Designing an antibody Fv against catfish CRADD

The target was death domain-containing protein CRADD isoform X3, from Ictalurus punctatus.

Target sequence: MEPKHRDLLRAQRLHLCEQLVVDETIVQYLYQEDILTEGQVEEIQSQKSNKNKTLLLLSILPNRGPNAFNVFVQSLEQDFPWIKEKLLLLADEDEQDGGRGTELSNTTGEQNSPSACFEATGVSFGDSV

Starting Fv, numbered sequentially along each chain: VH: QVQLVQSGAEVKKPGASVKVSCKASGYSFLKSFIHWVRQAPGQGLEYMGWILPRDGYTNYAQKFQGRVTMTRDTSISTVYMEVRRLRSDDTAVYYCATVYNSDQVWGQGTLVTVSS VL: DIVMTQSPSSLSASVGDRVTITCRASQNEIGYIHWYQHEPGKAPKLLIYANDNLDGGVTSRFSGSGSGTDFTLTISTLQPEDFATYYCLQQNSNLRTFGGGTKVDIK

Co-folded model of the target and the binder:
């Protein structure tokens, strides 16, 4: 993973834990596209909470090669297209601003969210922007 | 242009099976999920499940577990949805759908009528 | 697993009225609620995604609100083109469940 993408995911870690639900559309797409190994899929699926699935996924992705960021962003298309678009926007801003990350700030899920990284909510294929 | 084209209407008897096809074009078939949704006459939308075409991985809504099978033929960019042991309450319009470039793309629908 | 109870099942309203449609989840599991507009013979149209976000190109007359198990779609000023059936969709992890729908008749 390119350093700029590592830095972006690190900066967005809390927001991703709050907003992203690591469901089978994400996991199976990352497996199909060779970003996750079978063992890594099992590790993620074994986590008891979405927070832990998300943290584990974010810890694995930086070490999964040069395409890991782009394939991860693409894995969000079916169920989290607004998160996909936000990450793409932030990655483009980092290139223009010399790689300084902007937080993925979205209060959309705040109405039912406790503080910090917690169980995120899921979304259907019909939630495109 | 991205399109999903479904097979034509079918009339079936209770206890039979039906297999609806959904042919994709204009995008990377192997990298996008195909979802299935139905609507019975005078009723709401009902989610059935999805298939990821490259590896054929599927996820079914609990109501359809054991009666529904989704498959694909990657050589012709087509997915199939089969409902077995049809009942009169399986009469519905069946839709395939996907998300491409943040937009939803829907098939035209397939009316399946189960005569009772 | 999760049942979405949508109410009312139908309503009649005049142009200019404020319309409120509710969805209640059977479980307290947190998920995203999406709202769709559906006209017969057309594909469903996404209005509101992830509880309260207006989809691109959708008029600001539509708004979403709610938390926990209770969610609301509001049409602030009903227009003739808003004649349709409205559905909530709950998504929680790998589960997706539509509400029963609300038919809005314009009078």
């Amino acid at each position: 993973m390119e350093p700029k993408h590592r830095d972006l995911l690190r900066a967005q870690r809390l927001h991703l834990c709050e907003q992203l639900v690591v469901d089978e559309t994400i996991v199976q797409y990352l497996y199909q596209e060779d970003i996750l190994t079978e063992g890594q899929v099992e590790e993620i699926q074994s986590q008891k909470s979405n927070k832990n699935k998300t943290l584990l996924l974010l810890s694995i992705l930086p070490n999964r090669g040069p395409n890991a960021f782009n394939v991860f962003v693409q894995s969000l298309e079916q169920d989290f297209p607004w998160i996909k678009e936000k990450l793409l926007l932030l990655a483009d801003e980092d290139e223009q601003d010399g790689g300084r990350g902007t937080e993925l700030s979205n209060t959309t899920g705040e109405q039912n969210s406790p503080s910090a990284c917690f169980e995120a909510t899921g979304v259907s294929f019909g939630d495109s922007v | 242009q991205v399109q999903l084209v479904q097979s034509g209407a079918e009339v079936k008897k209770p206890g039979a099976s039906v297999k609806v096809s959904c042919k994709a074009s204009g995008y990377s078939f192997l990298k996008s999920f195909i979802h299935w949704v139905r609507q019975a006459p005078g009723q709401g939308l009902e989610y059935m499940g999805w298939i990821l075409p490259r590896d054929g991985y599927t996820n079914y809504a609990q109501k359809f577990q054991g009666r529904v099978t989704m498959t694909r033929d990657t050589s012709i960019s087509t997915v199939y949805m089969e409902v077995r042991r049809l009942r009169s309450d399986d009469t519905a319009v069946y839709y395939c759908a996907t998300v491409y470039n943040s937009d939803q793309v829907w098939g035209q629908g397939t009316l399946v009528t189960v005569s009772s | 697993d999760i049942v979405m109870t949508q109410s009312p099942s139908s309503l009649s309203a005049s142009v200019g009225d404020r319309v409120t449609i509710t969805c209640r989840a059977s479980q307290n599991e947190i998920g995203y609620i999406h709202w769709y507009q559906h006209e017969p013979g057309k594909a469903p149209k996404l209005l509101i995604y992830a509880n309260d976000n207006l989809d691109g190109g959708v008029t600001s007359r539509f708004s979403g609100s709610g938390s926990g198990t209770d969610f609301t779609l509001t049409i602030s000023t009903l227009q003739p083109e808003d004649f349709a059936t409205y559905y909530c969709l709950q998504q929680n992890s790998n589960l997706r469940t539509f509400g029963g729908g609300t038919k809005v008749d314009i009078k």

All structures and binding effects here were computed from modelled interfaces, not measured.

The first variant combined VH Tyr100→Asn in CDR-H3 with VL Gly31→His in CDR-L1. The tyrosine had only grazed target Glu77, and the glycine had no steady contact. After these substitutions, the binder was predicted to bind more loosely, and both were dropped. The asparagine still grazed Glu77, while the histidine packed against target Val21. The contacts did not explain the decline.

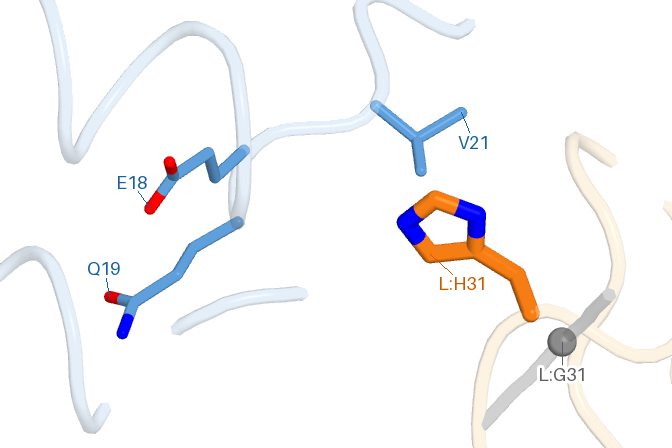
VL Gly31→His near target Glu18, Gln19 and Val21, with old side chains gray, new ones orange and target residues blue. Here and below, any dashes link polar atoms that lie close in one sampled model; the text follows the consensus of the predictions, so the two can differ.

Next came VH Val99→Ala, Tyr100→Arg and Ser102→Lys, all in CDR-H3. The valine had packed on target Glu77 and Gln78, with a backbone hydrogen bond to the latter; the tyrosine had brushed Glu77, and the serine had hydrogen-bonded to target Glu85. Predicted affinity was reduced, so the starting design stayed. The arginine and lysine formed salt bridges with Glu77 and Glu85, respectively, but the alanine kept only the Gln78 packing, and VH His35 lost its hydrogen bond to Gln78. Charge pairing perhaps could not repay the disturbed fit.

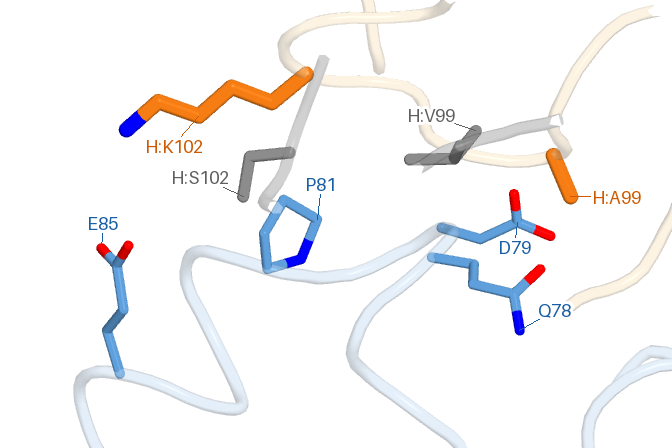
VH Ser102→Lys and Val99→Ala with target Gln78, Asp79, Pro81 and Glu85.

Another variant carried VH Leu30→Ile, VL Asp55→Glu and VL Arg96→Gln. The leucine's backbone had hydrogen-bonded to target Gln32, the aspartate had no steady partner, and the arginine, in CDR-L3, had formed salt bridges with target Asp23 and Asp79. With these applied, modelled binding was weakened, and none was kept. Contacts at the first two positions were unchanged, but the glutamine merely grazed Asp79, and VL Asn94 let go of target Glu24. Removing a positive charge from an acidic patch was the likeliest cause, though it was not isolated.

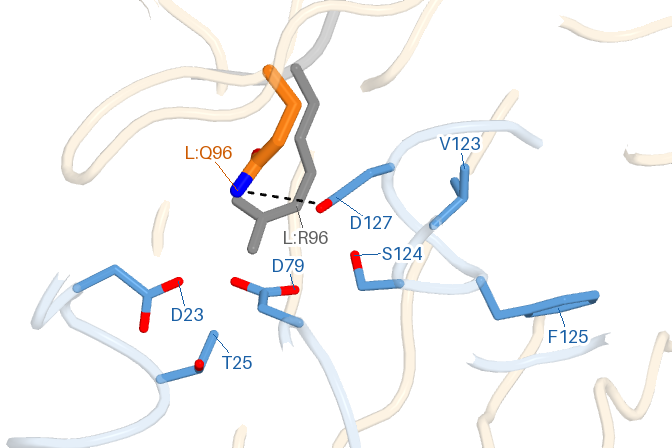
VL Arg96→Gln near target Asp23, Thr25 and Asp79.

In CDR-H2, VH Arg54→Gly was paired with VH Asp55→Thr. Both old residues had packed on target Gln32, and the arginine also had a hydrogen bond to its backbone and a salt bridge with target Glu33. Predicted binding strength was higher than for the starting design, making this the best design so far. Both new residues hydrogen-bonded to Gln32 through their backbones, and the threonine packed on it too. Glycine's flexibility may have let the loop settle, while losing the aspartate may have eased repulsion near an acidic surface.

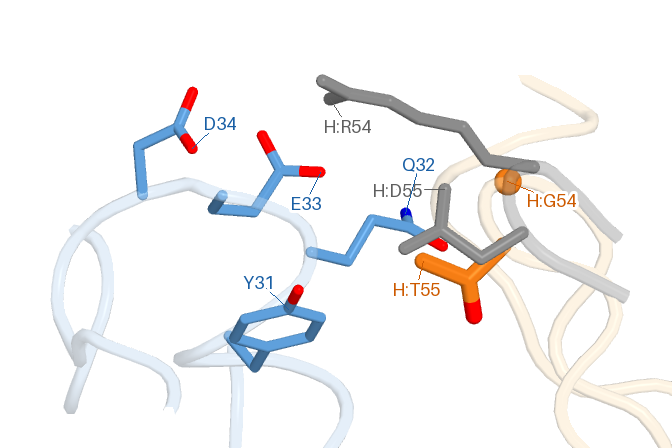
VH Arg54→Gly and Asp55→Thr beside target Tyr31, Gln32, Glu33 and Asp34.

VH Phe33→His changed a CDR-H1 ring that had packed on target Thr25, Tyr29 and Gln78. Provided the histidine was present, the binder's hold was expected to tighten, and the substitution was carried forward. Histidine kept that packing and added a hydrogen bond to the Thr25 backbone, while VH Trp50 gained packing on target Gln28. This partly polar site seemed to suit a ring that could also hydrogen-bond.

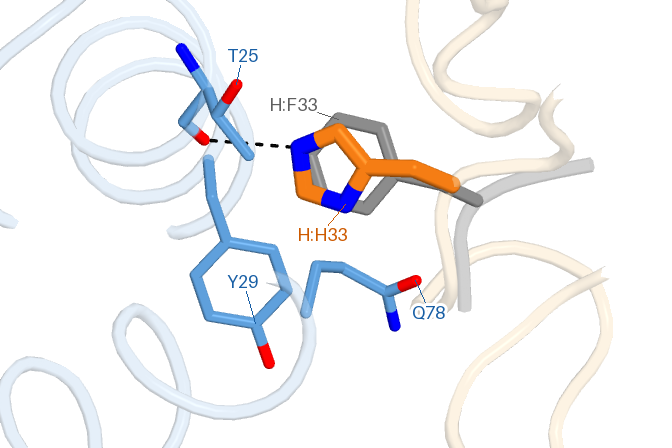
VH Phe33→His among target Thr25, Tyr29 and Gln78.

VH Thr98→Ala was then tried with VL Tyr49→Met. The CDR-H3 threonine had lightly touched target Gln78, and the framework tyrosine had packed on target Trp82. After these substitutions, the binder was predicted to bind far more loosely, and both were discarded. The alanine made no steady contact, the methionine lay against target Pro81 instead of Trp82, and VL Arg96 lost a hydrogen bond to target Thr25. Lost aromatic packing was a plausible cause, although the alanine may also have altered its loop.

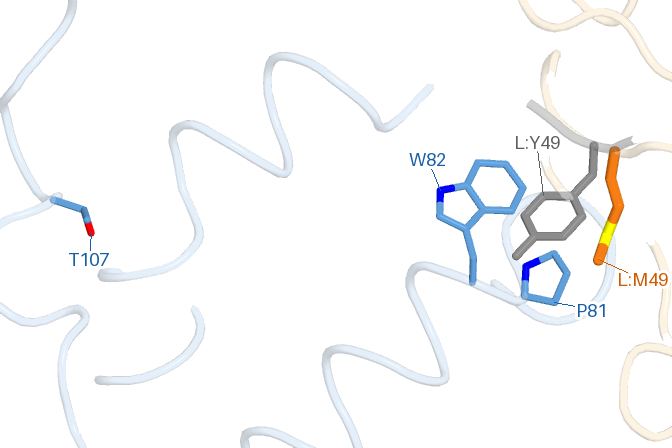
VL Tyr49→Met near target Pro81 and Trp82.

VL Asn53→Lys replaced a CDR-L2 residue with no steady target contact. Predicted affinity was essentially unchanged, and the asparagine stayed. The lysine only brushed target Trp82 and formed no salt bridge, so its charge probably had little to contribute.

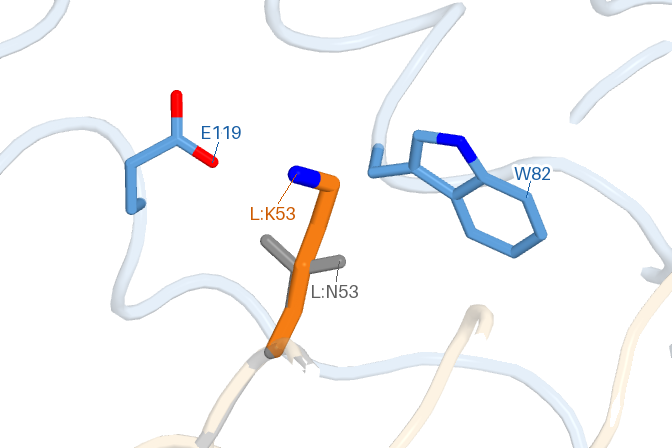
VL Asn53→Lys with target Trp82 and Glu119.

VH Trp50→Leu altered a CDR-H2 residue that had packed on target Glu24, Thr25 and Gln28 and hydrogen-bonded to Thr25. With leucine in place, modelled binding was greatly reduced, so tryptophan was retained. The leucine made no steady contact, and the binder took a different pose. Smaller and unable to hydrogen-bond through its side chain, leucine apparently could not replace the broad indole ring as an anchor on this helix.

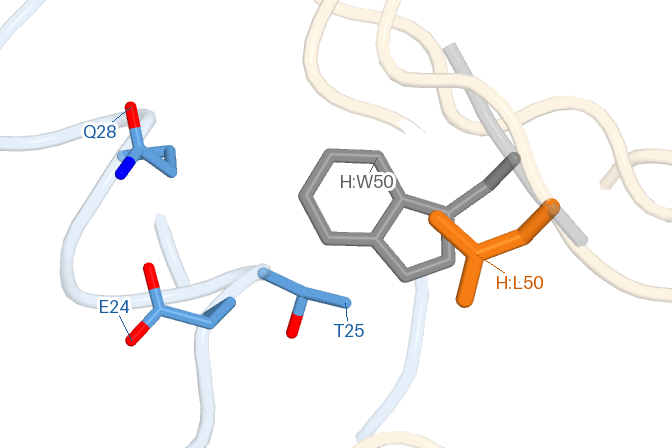
VH Trp50→Leu facing target Glu24, Thr25 and Gln28.

The next variant joined VH Thr98→Ile to VL Ser93→Thr. The threonine had grazed target Gln78, and the CDR-L3 serine had grazed target Val21, Asp23 and Asn50. Computed binding strength was lower than for the best design so far, and neither was kept. The new residues made similarly faint contacts, minus Asn50, and VL Arg96 again lost its bond to target Thr25. Such small differences left the cause uncertain.

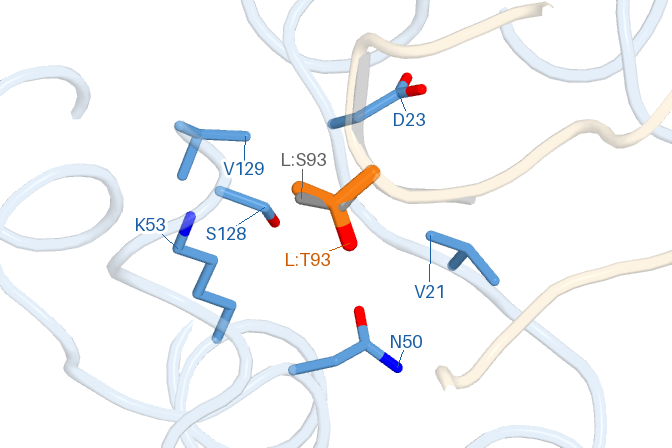
VL Ser93→Thr near target Val21, Asp23 and Asn50.

VH Pro53→Arg replaced a CDR-H2 proline at the edge of target Gln32. With the arginine present, the binder's hold was expected to loosen, so proline remained. Arginine touched Gln32 just as lightly, but CDR-H1 contacts rearranged: despite some gains, VH His33 lost its bond to target Thr25 and its packing on target Tyr29. The rigid proline had probably helped position the neighboring loops.

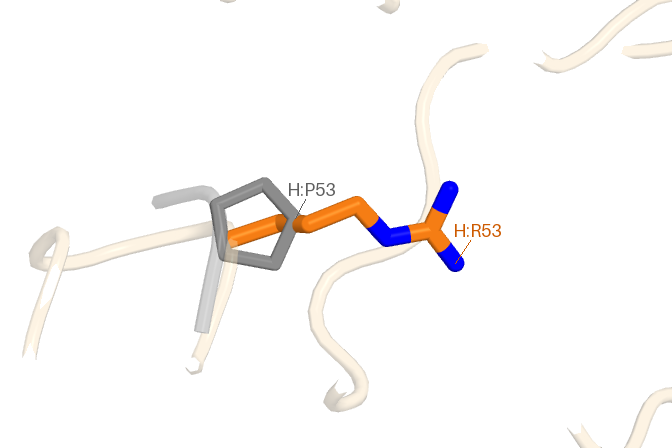
VH Pro53→Arg, with no target residue close enough to be drawn.

VH Phe33 having given way to histidine, VH His33→Ala now removed the ring that packed on target Thr25, Tyr29 and Gln78 and bonded to the Thr25 backbone. After this substitution, the binder was predicted to bind more loosely, and histidine was retained. Alanine reached only Gln78, and VH Trp50 lost its packing on target Gln28. Taken with the phenylalanine result, this suggested that both bulk and polarity mattered here.

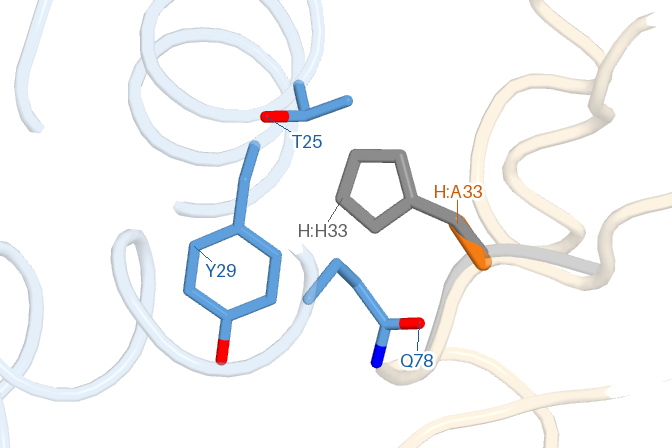
VH His33→Ala among target Thr25, Tyr29 and Gln78.

VH Ser32→Ala removed a CDR-H1 hydroxyl from a residue that had hydrogen-bonded to target Gln78. Predicted affinity was about the same, and the serine stayed. Alanine barely reached Gln78, so that bond seemed dispensable, perhaps because VH His35 and Val99 also engaged the same glutamine.

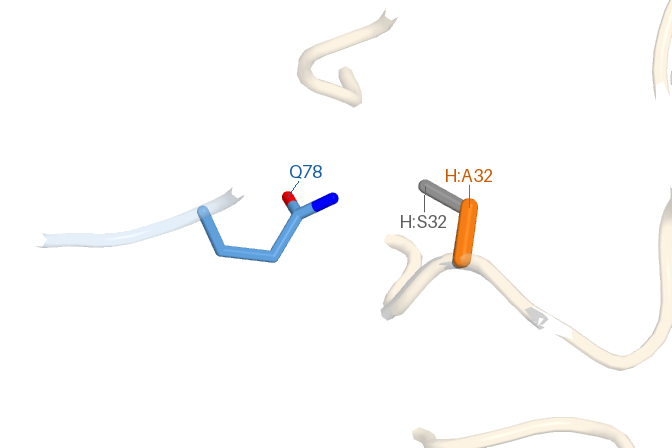
VH Ser32→Ala beside target Gln78.

VH Ser32→Phe was then combined with VH Gly54→Arg. The serine had bonded to target Gln78, and the glycine's backbone to target Gln32. With these applied, modelled binding was reduced, and both were dropped. Phenylalanine packed on target Tyr29 and Glu77, while arginine packed on Gln32 and regained its salt bridge with target Glu33. However, VH Lys31 lost its own bridge to Glu33. The arginine may simply have displaced the lysine, or the bulky ring may have shifted CDR-H1.

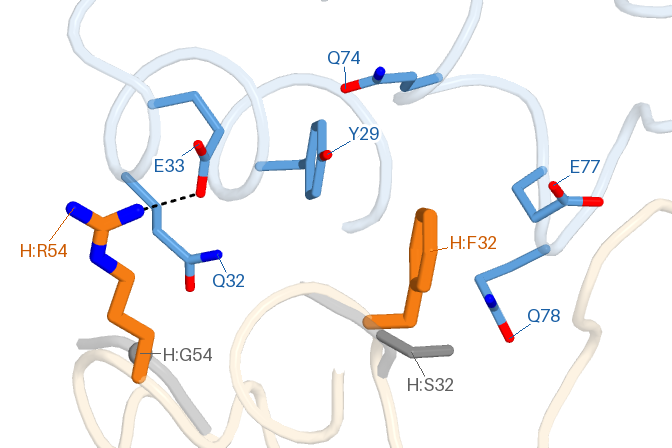
VH Ser32→Phe and Gly54→Arg near target Tyr29, Gln32, Glu33, Glu77 and Gln78.

Another variant brought together VH Tyr100→Val, VL Ser93→Pro and VL Arg96→Lys. The tyrosine had grazed target Glu77, and the serine target Val21, Asp23 and Asn50. The arginine had paired with target Asp23 and Asp79 and bonded to target Thr25. Predicted binding strength was higher than for the best design so far, and all three were carried forward. Valine still grazed Glu77, proline packed on Val21 and Asn50, and lysine kept only the Asp79 salt bridge. Proline may have stiffened CDR-L3 while lysine preserved the charge, but no substitution could be credited alone.

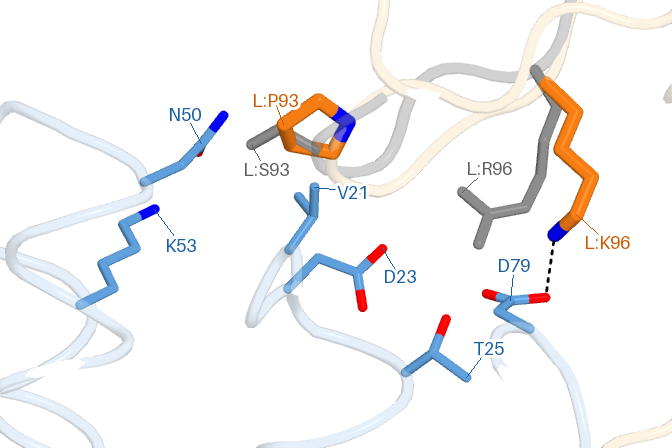
VL Ser93→Pro and Arg96→Lys near target Val21, Asp23, Thr25, Asn50 and Asp79.

VH Ser102→Thr was tried with VL Asn94→Asp and VL Lys96→Glu. The serine had hydrogen-bonded to target Glu77, Lys84 and Glu85, the asparagine to target Asp23 and Glu24, and the lysine had paired with target Asp79. With these present, the binder's hold was expected to loosen sharply, and none was kept. Threonine lost the Lys84 bond but packed on target Pro81 and Glu85. The new aspartate had no steady contact, and the glutamate sat close to Asp79. Repulsion between acidic side chains was the most plausible explanation.

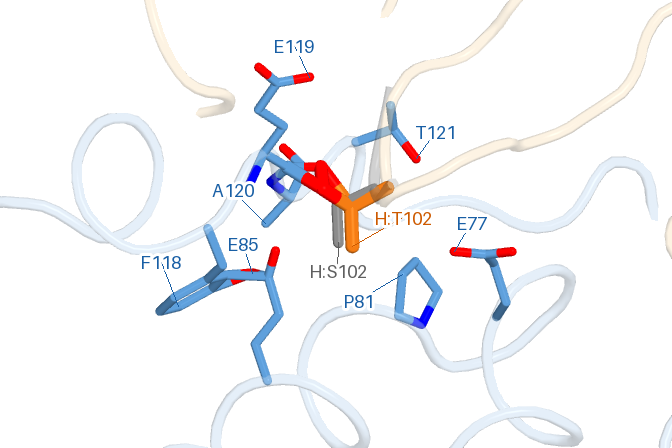
VH Ser102→Thr near target Glu77, Pro81 and Glu85.

The best design overall carried VH Phe33→His, Arg54→Gly, Asp55→Thr and Tyr100→Val, with VL Ser93→Pro and Arg96→Lys. It was predicted to bind far better than the starting design, through a confidently modelled interface.

Final sequence: VH: QVQLVQSGAEVKKPGASVKVSCKASGYSFLKSHIHWVRQAPGQGLEYMGWILPGTGYTNYAQKFQGRVTMTRDTSISTVYMEVRRLRSDDTAVYYCATVVNSDQVWGQGTLVTVSS VL: DIVMTQSPSSLSASVGDRVTITCRASQNEIGYIHWYQHEPGKAPKLLIYANDNLDGGVTSRFSGSGSGTDFTLTISTLQPEDFATYYCLQQNPNLKTFGGGTKVDIK

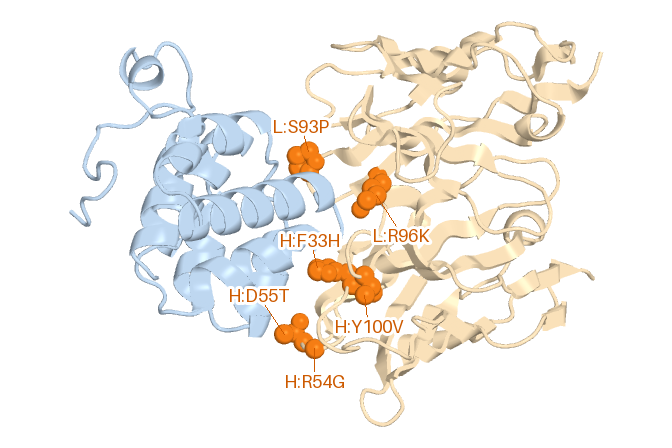
The whole final complex, with the target pale blue, the binder pale orange and side chains that differ from the start as orange spheres.

Against the target's helical surface from Glu24 to Glu33, the predictions favored tryptophan at VH 50 and a hydrogen-bonding ring, histidine, at VH 33. These positions had the clearest evidence, from single substitutions, as did the preference for proline over arginine at VH 53. Glycine and threonine at VH 54 and 55 were favored as a pair beside target Gln32, with VH Lys31 serving target Glu33.

Combined substitutions gave more tentative guidance. The predictions favored a positive side chain at VL 96 facing target Asp79, a neutral polar one at VL 94, proline at VL 93, and an aromatic ring at VL 49 against target Trp82. They also favored keeping VH Val99 and Ser102 along target Glu77, Gln78 and Glu85. They argued against shrinking the aromatic anchors, placing acidic residues in CDR-L3, or adding salt bridges at the expense of existing contacts.